# Reading a nanobody interface on a short-chain dehydrogenase

The nanobody covers a surface made of two helices, neighbouring strands and their connecting loops, where hydrophobic side chains lie among polar and charged ones. This surface belongs to the target, a short-chain dehydrogenase from an unclassified Mesorhizobium. Every structure and binding outcome described here is computed, not measured.

Target sequence: MTDPEKKSVVVTGAAGGMGQAICKKFVANGYFFIAGDANAARLIDSIGELNRSGQNAVAKPGDLRSKAYCEDLIDEAIGLTRAAGRPG

Starting binder sequence: QVQLVESGGGSVQAGGSLRLSCAASGVFSRFSLIGWFRQAPGKQREFVAAIMRDGKNAYYADSVKGRFTITRDNAKNTMYLQMDSLKPEDTAVYYCNAQSTSRYGYPYSYWGQGTQVTVSS

Residues are numbered sequentially along each chain, without an antibody numbering scheme. The binder has three variable loops, CDR1 to CDR3, on a supporting framework.

At the start, binder Leu33, Phe37, Phe47, Ala50 and Tyr59 surround Ile44 on one target helix. CDR3 reaches the target strand at Val58 and Ala59, and the other helix at Glu76, Gly79 and Leu80. Each variant is made from the parent, meaning the best design so far, and all changes are in the binder.

## Variant 1: serine 109 to asparagine

What does a larger polar side chain do here in CDR3?

Result: Computed binding stays about the same, and the parent is kept. Serine only grazes target Asn51 and Gly54, whereas asparagine forms hydrogen bonds with the backbone of Asn51 and, through its own backbone, with target Gln55. However, the pose shifts and binder Gln99 and Tyr106 lose some packing, which may cancel the gains.

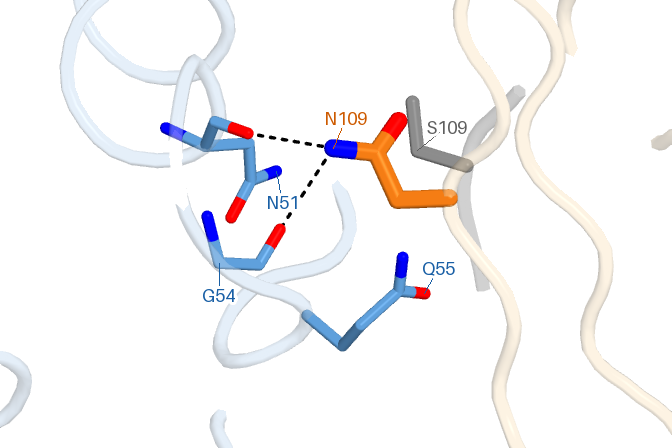
Serine 109 to asparagine, with the old side chain gray, the new one orange, and target Asn51, Gly54 and Gln55 blue. Here and below, any dashes link polar atoms that lie close in one sampled model; only those that persist from model to model count as bonds in the text.

## Variant 2: methionine 52 to glutamate

How does a negative charge fare in CDR2?

Result: The variant is predicted to bind more tightly and becomes the parent. Methionine has no lasting contact with the target, and glutamate only brushes target Pro61. A charged group may suit this peripheral position, but the contacts do not explain the gain.

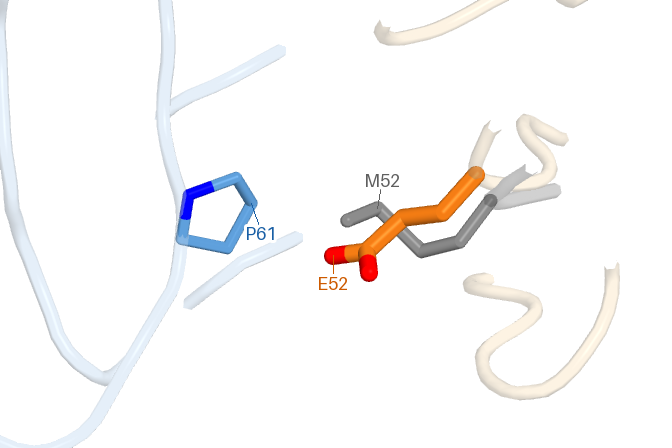
Methionine 52 to glutamate, beside target Pro61.

## Variant 3: glutamine 99 to glutamate

Can an acid replace an amide of similar shape in CDR3?

Result: Computed binding goes down, so glutamine stays. It lies against target Val58 and Ala59 and hydrogen-bonds to the Ala59 backbone, while glutamate makes only faint contact. Glutamine can donate a hydrogen bond to a backbone carbonyl and charged glutamate cannot, a likely reason for the loss.

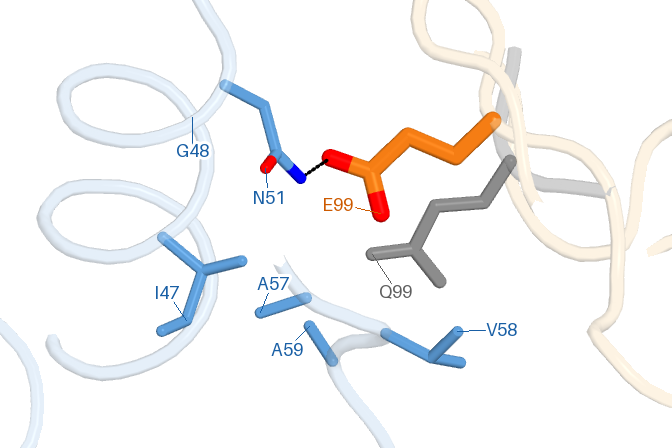
Glutamine 99 to glutamate, with target Asn51, Ala57, Val58 and Ala59.

## Variant 4: serine 109 to valine

What follows from a small, branched, nonpolar side chain at this CDR3 position?

Result: Computed binding goes up, and valine is carried forward. The parent's serine rests against target Asn51. Valine keeps that contact and adds packing and a backbone hydrogen bond with target Gln55, which the backbone of binder Tyr108 now bonds to as well. Better seating against this target loop seems to outweigh a hydrogen bond lost between binder Ser102 and target Glu76.

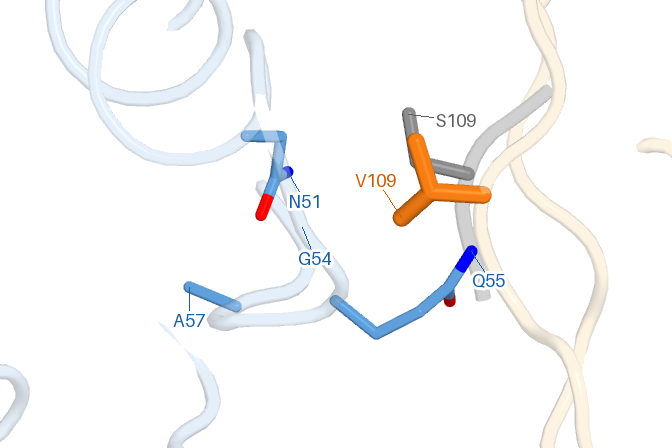
Serine 109 to valine, with target Asn51, Gly54, Gln55 and Ala57.

## Variant 5: serine 100 to methionine, threonine 101 to serine, tyrosine 106 to glycine

How do these CDR3 changes act together?

Result: Tighter binding is predicted, and all three enter the parent. Ser101 hydrogen-bonds to target Glu76, which threonine only skimmed, and binder Ser102 regains its bond to the Glu76 backbone. Met100 and Gly106 make no steady contact, so the tyrosine's packing against target Gln55 is gone. The hydrogen bonds may explain the gain, but no single change can be credited.

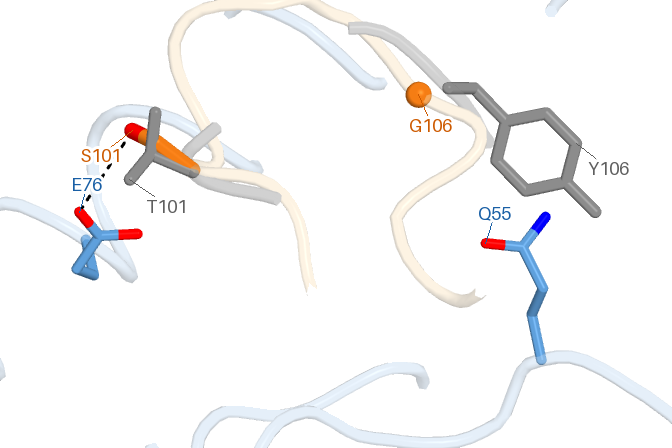
Tyrosine 106 to glycine and threonine 101 to serine, with target Gln55 and Glu76.

## Variant 6: glutamine 99 to phenylalanine

Does an aromatic ring suit the place where CDR3 meets the target strand?

Result: Computed binding falls sharply, and the parent stands. The ring scarcely reaches target Ala57 and loses glutamine's hold on Val58 and Ala59. Binder Tyr108 also loses its contacts, and new salt bridges from binder Arg103 to target Asp72 and Asp75 do not compensate. As with glutamate, the missing side-chain donor probably matters.

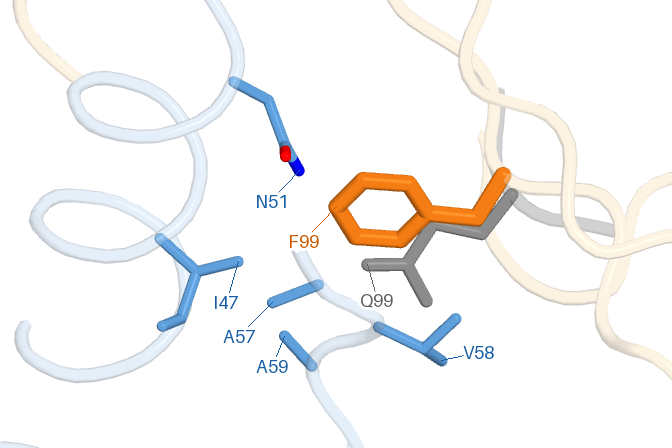
Glutamine 99 to phenylalanine, with target Ala57, Val58 and Ala59.

## Variant 7: tyrosine 108 to lysine

What happens when a flexible, positive chain replaces this CDR3 ring?

Result: The variant is predicted to bind more weakly and is set aside. Tyrosine nestles against target Phe32 and Leu80, with its backbone bonded to target Gln55. Lysine retains only a light touch on Gln55, suggesting that a charged chain is a poor partner for this hydrophobic patch.

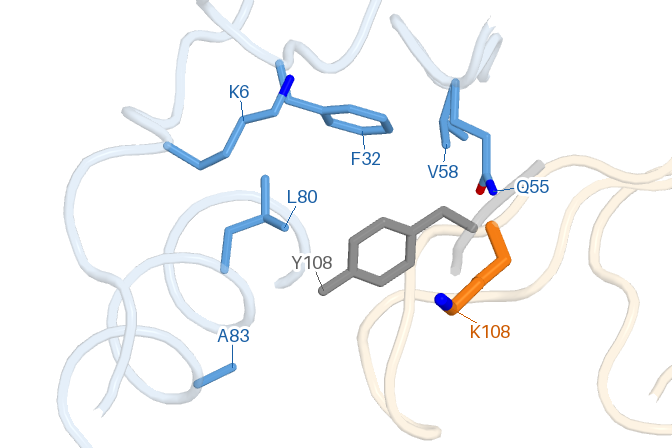
Tyrosine 108 to lysine, with target Phe32, Gln55 and Leu80.

## Variant 8: serine 101 to glycine, glycine 105 to arginine, proline 107 to threonine

How does CDR3 respond when its flexibility and charge are altered?

Result: Computed binding drops, and none of the changes is kept. Gly101 lacks the hydroxyl that bonded to target Glu76, and binder Ser102 loses hydrogen bonds to the same residue. Arg105 and Thr107 find no steady partner, though their predecessors hardly met the target either. The loosening around Glu76 is a plausible cause, but the changes are not tested separately.

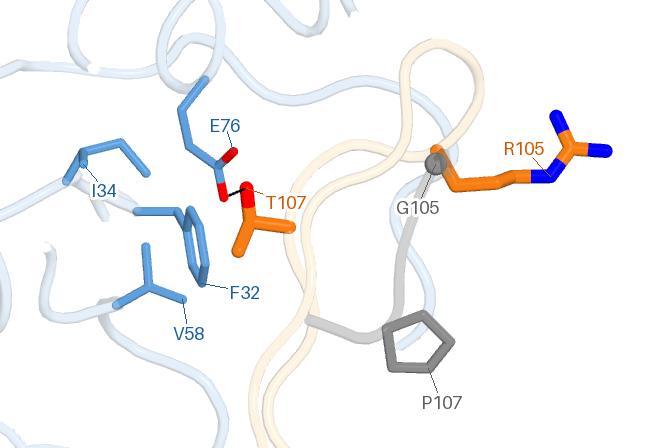
Proline 107 to threonine and glycine 105 to arginine, with the old binder laid onto the new pose near target Phe32, Ile34, Val58 and Glu76.

## Variant 9: serine 102 to glycine, tyrosine 108 to phenylalanine, valine 109 to alanine

What comes of trimming these CDR3 side chains?

Result: Weaker binding is predicted, so the parent remains. Gly102 keeps a backbone hydrogen bond to target Glu76 but loses serine's other bonds and its packing along that helix. Phe108 still meets target Phe32 and Leu80, while Ala109 trades target Asn51 and Gln55 for Gly54. With the ring contacts preserved, the losses at 102 and 109 are the likelier causes.

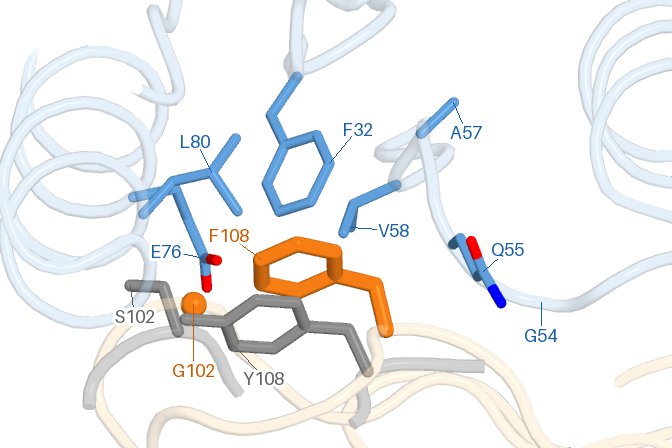
Tyrosine 108 to phenylalanine and serine 102 to glycine, with target Phe32, Val58, Glu76 and Leu80.

## Variant 10: glutamate 52 to tyrosine, serine 102 to asparagine, glycine 105 to alanine

What do larger residues in both CDR2 and CDR3 bring?

Result: The variant is predicted to bind much more weakly and is dropped. Tyr52 gains a hydrogen bond to the target's Ala59 backbone and leans on Lys60 and Pro61. Asn102, however, loses serine's bonds to target Glu76, Ala105 has no stable contact, and binder Trp111 loses packing with target Gly48 and Asn51. New contacts in one loop can thus accompany a poorer interface overall.

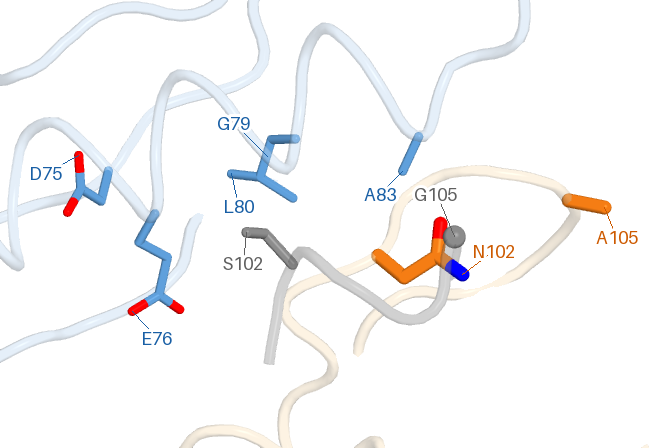
Serine 102 to asparagine and glycine 105 to alanine, with target Glu76, Leu80 and Ala83.

## Variant 11: leucine 33 to valine

How does a shorter hydrophobic side chain perform in CDR1?

Result: Computed binding goes down steeply, and leucine is retained. Leucine presses against target Ile44, which valine hardly reaches. Binder Tyr59 also loses its contact with Ile44, and binder Phe47 its backbone hydrogen bond to target Asp45. Removing a single carbon appears to loosen the surrounding cluster.

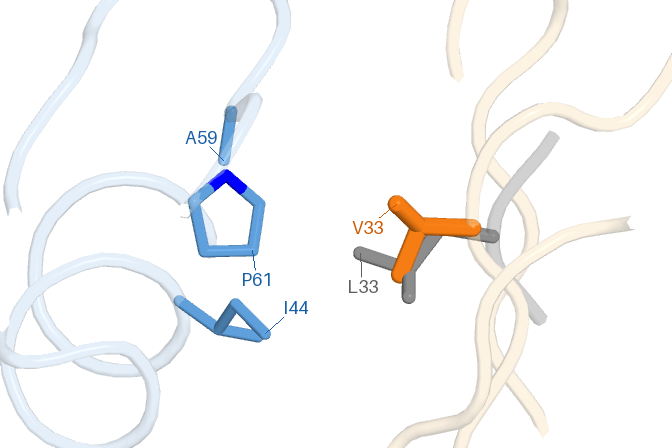
Leucine 33 to valine, with target Ile44, Ala59 and Pro61.

## Variant 12: glutamate 52 to glutamine, proline 107 to valine, tyrosine 108 to tryptophan

What is the effect of removing a CDR2 charge while reshaping CDR3?

Result: Predicted binding is essentially unchanged, and the parent is kept. Gln52 brushes target Pro61 as glutamate does. The pose shifts, with Trp108 leaving target Phe32 and Leu80 for Met1 and Gln55. Val107, unlike proline, spreads over target Phe32 and the stretch from Gln55 to Val58, perhaps making up for the departed ring.

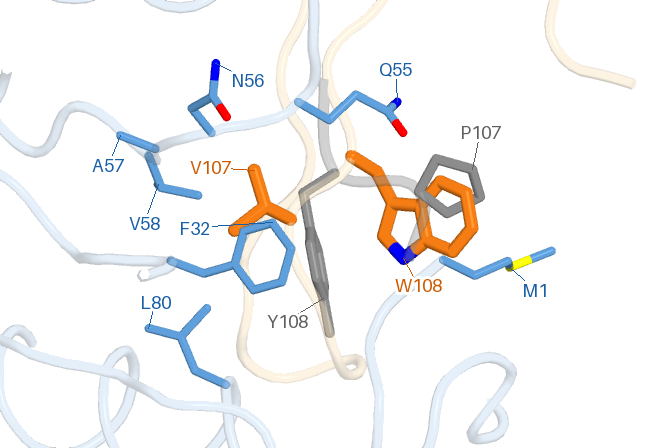
Tyrosine 108 to tryptophan and proline 107 to valine, with target Met1, Phe32, Gln55, Val58 and Leu80.

## Variant 13: tyrosine 59 to leucine

Can an aliphatic side chain stand in for this CDR2 ring?

Result: Far weaker binding is predicted, so tyrosine stays. It spans target Ala40, Ile44 and Pro61, whereas leucine holds only Ala40. Hydrophobic character alone seems insufficient without the ring's reach and broad face.

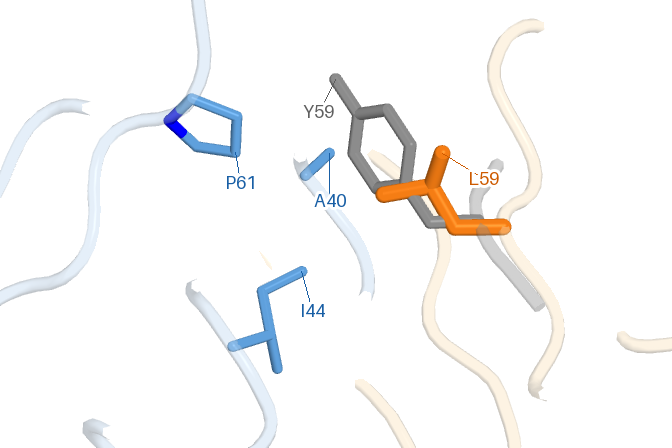
Tyrosine 59 to leucine, with target Ala40, Ile44 and Pro61.

## Variant 14: leucine 33 to methionine, glutamate 52 to valine, serine 102 to arginine

What happens with a change in each variable loop?

Result: Computed binding declines, leaving the parent in place. Met33 keeps target Ile44 and adds Pro61, while Val52 makes no steady contact. Arg102 reaches target Ser8 and Phe32 but gives up serine's side-chain bonds to target Glu76, and binder Ser101 loses its bond there too. Those losses may outweigh the additions, although no change is isolated.

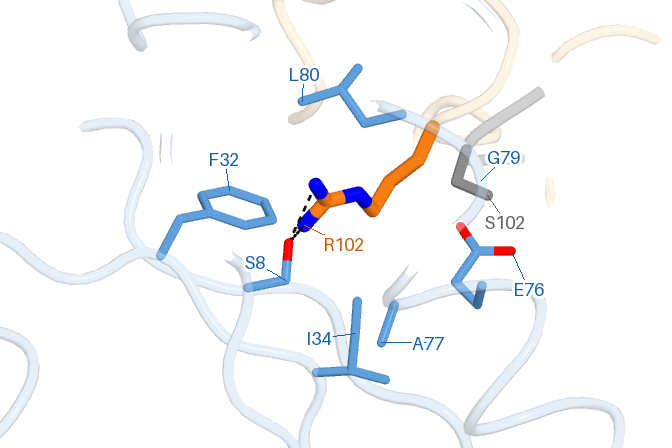
Serine 102 to arginine, with target Ser8, Phe32, Glu76 and Leu80.

## Variant 15: leucine 33 to phenylalanine, proline 107 to isoleucine, tyrosine 108 to leucine

How do different hydrophobic shapes fit in CDR1 and CDR3?

Result: Computed binding falls a long way, and the variant is discarded. The prediction cannot place the binder reliably, so there are no new contacts to interpret. The parent's fit at target Ile44, or at Phe32 and Leu80, may be disturbed, but the cause remains open.

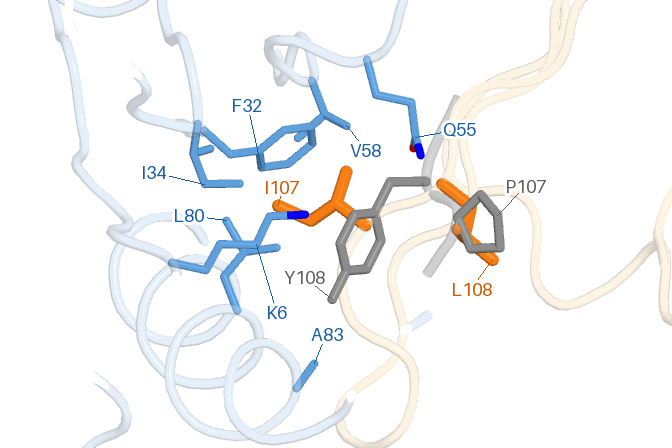
Proline 107 to isoleucine and tyrosine 108 to leucine, with the variant laid onto the parent's pose near target Phe32, Gln55 and Leu80.

## Variant 16: serine 102 to asparagine

What does this CDR3 change do on its own?

Result: The variant is predicted to bind more weakly, and serine stays. Asparagine lies against target Gly79 and Leu80 and bonds to the Gly79 backbone, but the hydrogen bonds to target Glu76 vanish. Binder Tyr108 loses its contacts as well. Together with the glycine and arginine variants, this suggests that a small hydroxyl group fits best here.

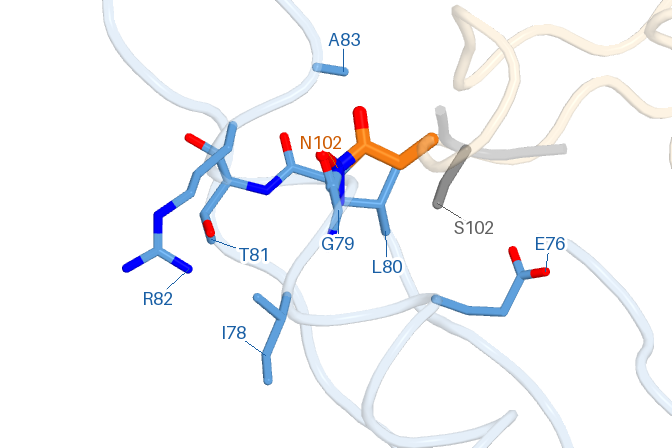
Serine 102 to asparagine, with target Glu76, Gly79 and Leu80.

## Variant 17: tyrosine 59 to arginine

Does a long, positive side chain suit this CDR2 site?

Result: Much weaker binding is predicted, and the parent is retained. No dependable pose emerges, so arginine's contacts are unknown. Tyrosine's target partners, Ala40, Ile44 and Pro61, are all nonpolar and would probably offer a buried charge little compensation.

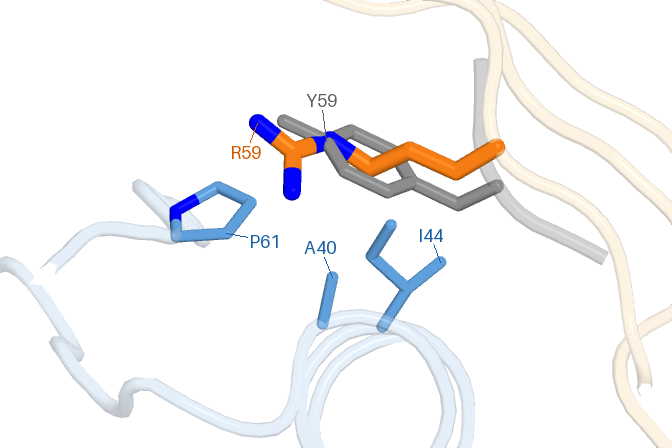
Tyrosine 59 to arginine, with target Ala40, Ile44 and Pro61.

## Variant 18: tyrosine 108 to arginine

Can arginine's flat, charged end take the place of the CDR3 ring?

Result: Computed binding goes down, and tyrosine is kept. Arginine finds no consistent contact, losing the packing with target Phe32 and Leu80 and the backbone bond to target Gln55. This echoes lysine and supports the inference that the patch prefers an uncharged ring.

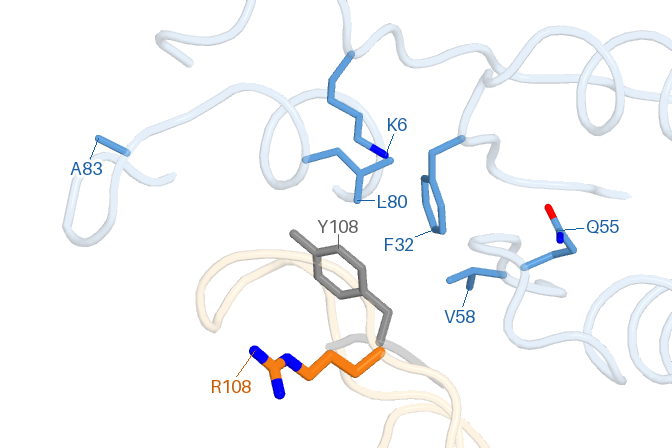
Tyrosine 108 to arginine, with target Phe32, Gln55 and Leu80.

## The best design

Variant 5 is the best overall. It carries methionine 52 to glutamate, serine 100 to methionine, threonine 101 to serine, tyrosine 106 to glycine and serine 109 to valine. It is predicted to bind far more tightly than the starting binder, with a confidently modelled interface.

Final binder sequence: QVQLVESGGGSVQAGGSLRLSCAASGVFSRFSLIGWFRQAPGKQREFVAAIERDGKNAYYADSVKGRFTITRDNAKNTMYLQMDSLKPEDTAVYYCNAQMSSRYGGPYVYWGQGTQVTVSS

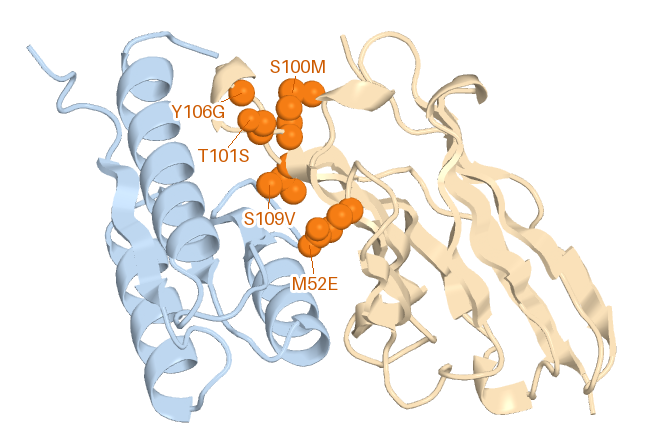
The whole final complex, with the target pale blue, the binder pale orange and the side chains that differ from the start as orange spheres.

## What this target wants from a binder

Around target Ile44, the predictions favor a closely fitted hydrophobic cluster, with leucine at binder position 33 and tyrosine at 59. Framework Phe37 and Phe47 complete it and binder Trp111 lies farther along the same helix, though these are never varied. At the edge, glutamate at binder position 52 is favored over methionine, for reasons the contacts leave unclear.

In CDR3, the predictions favor glutamine at 99 to bond with the target's Ala59 backbone, and small hydroxyl side chains at 101 and especially 102 to engage target Glu76. They also favor an aromatic ring at 108 against target Phe32 and Leu80, and valine at 109 beside target Asn51 and Gln55.

The binder changes to avoid, by these predictions, are shortening Leu33, replacing Tyr59 with leucine or arginine, removing the hydrogen-bond donor at 99, enlarging Ser102 and placing a positive charge at 108. Added contacts elsewhere, including salt bridges from binder Arg103, do not rescue computed binding in the variants that make these changes.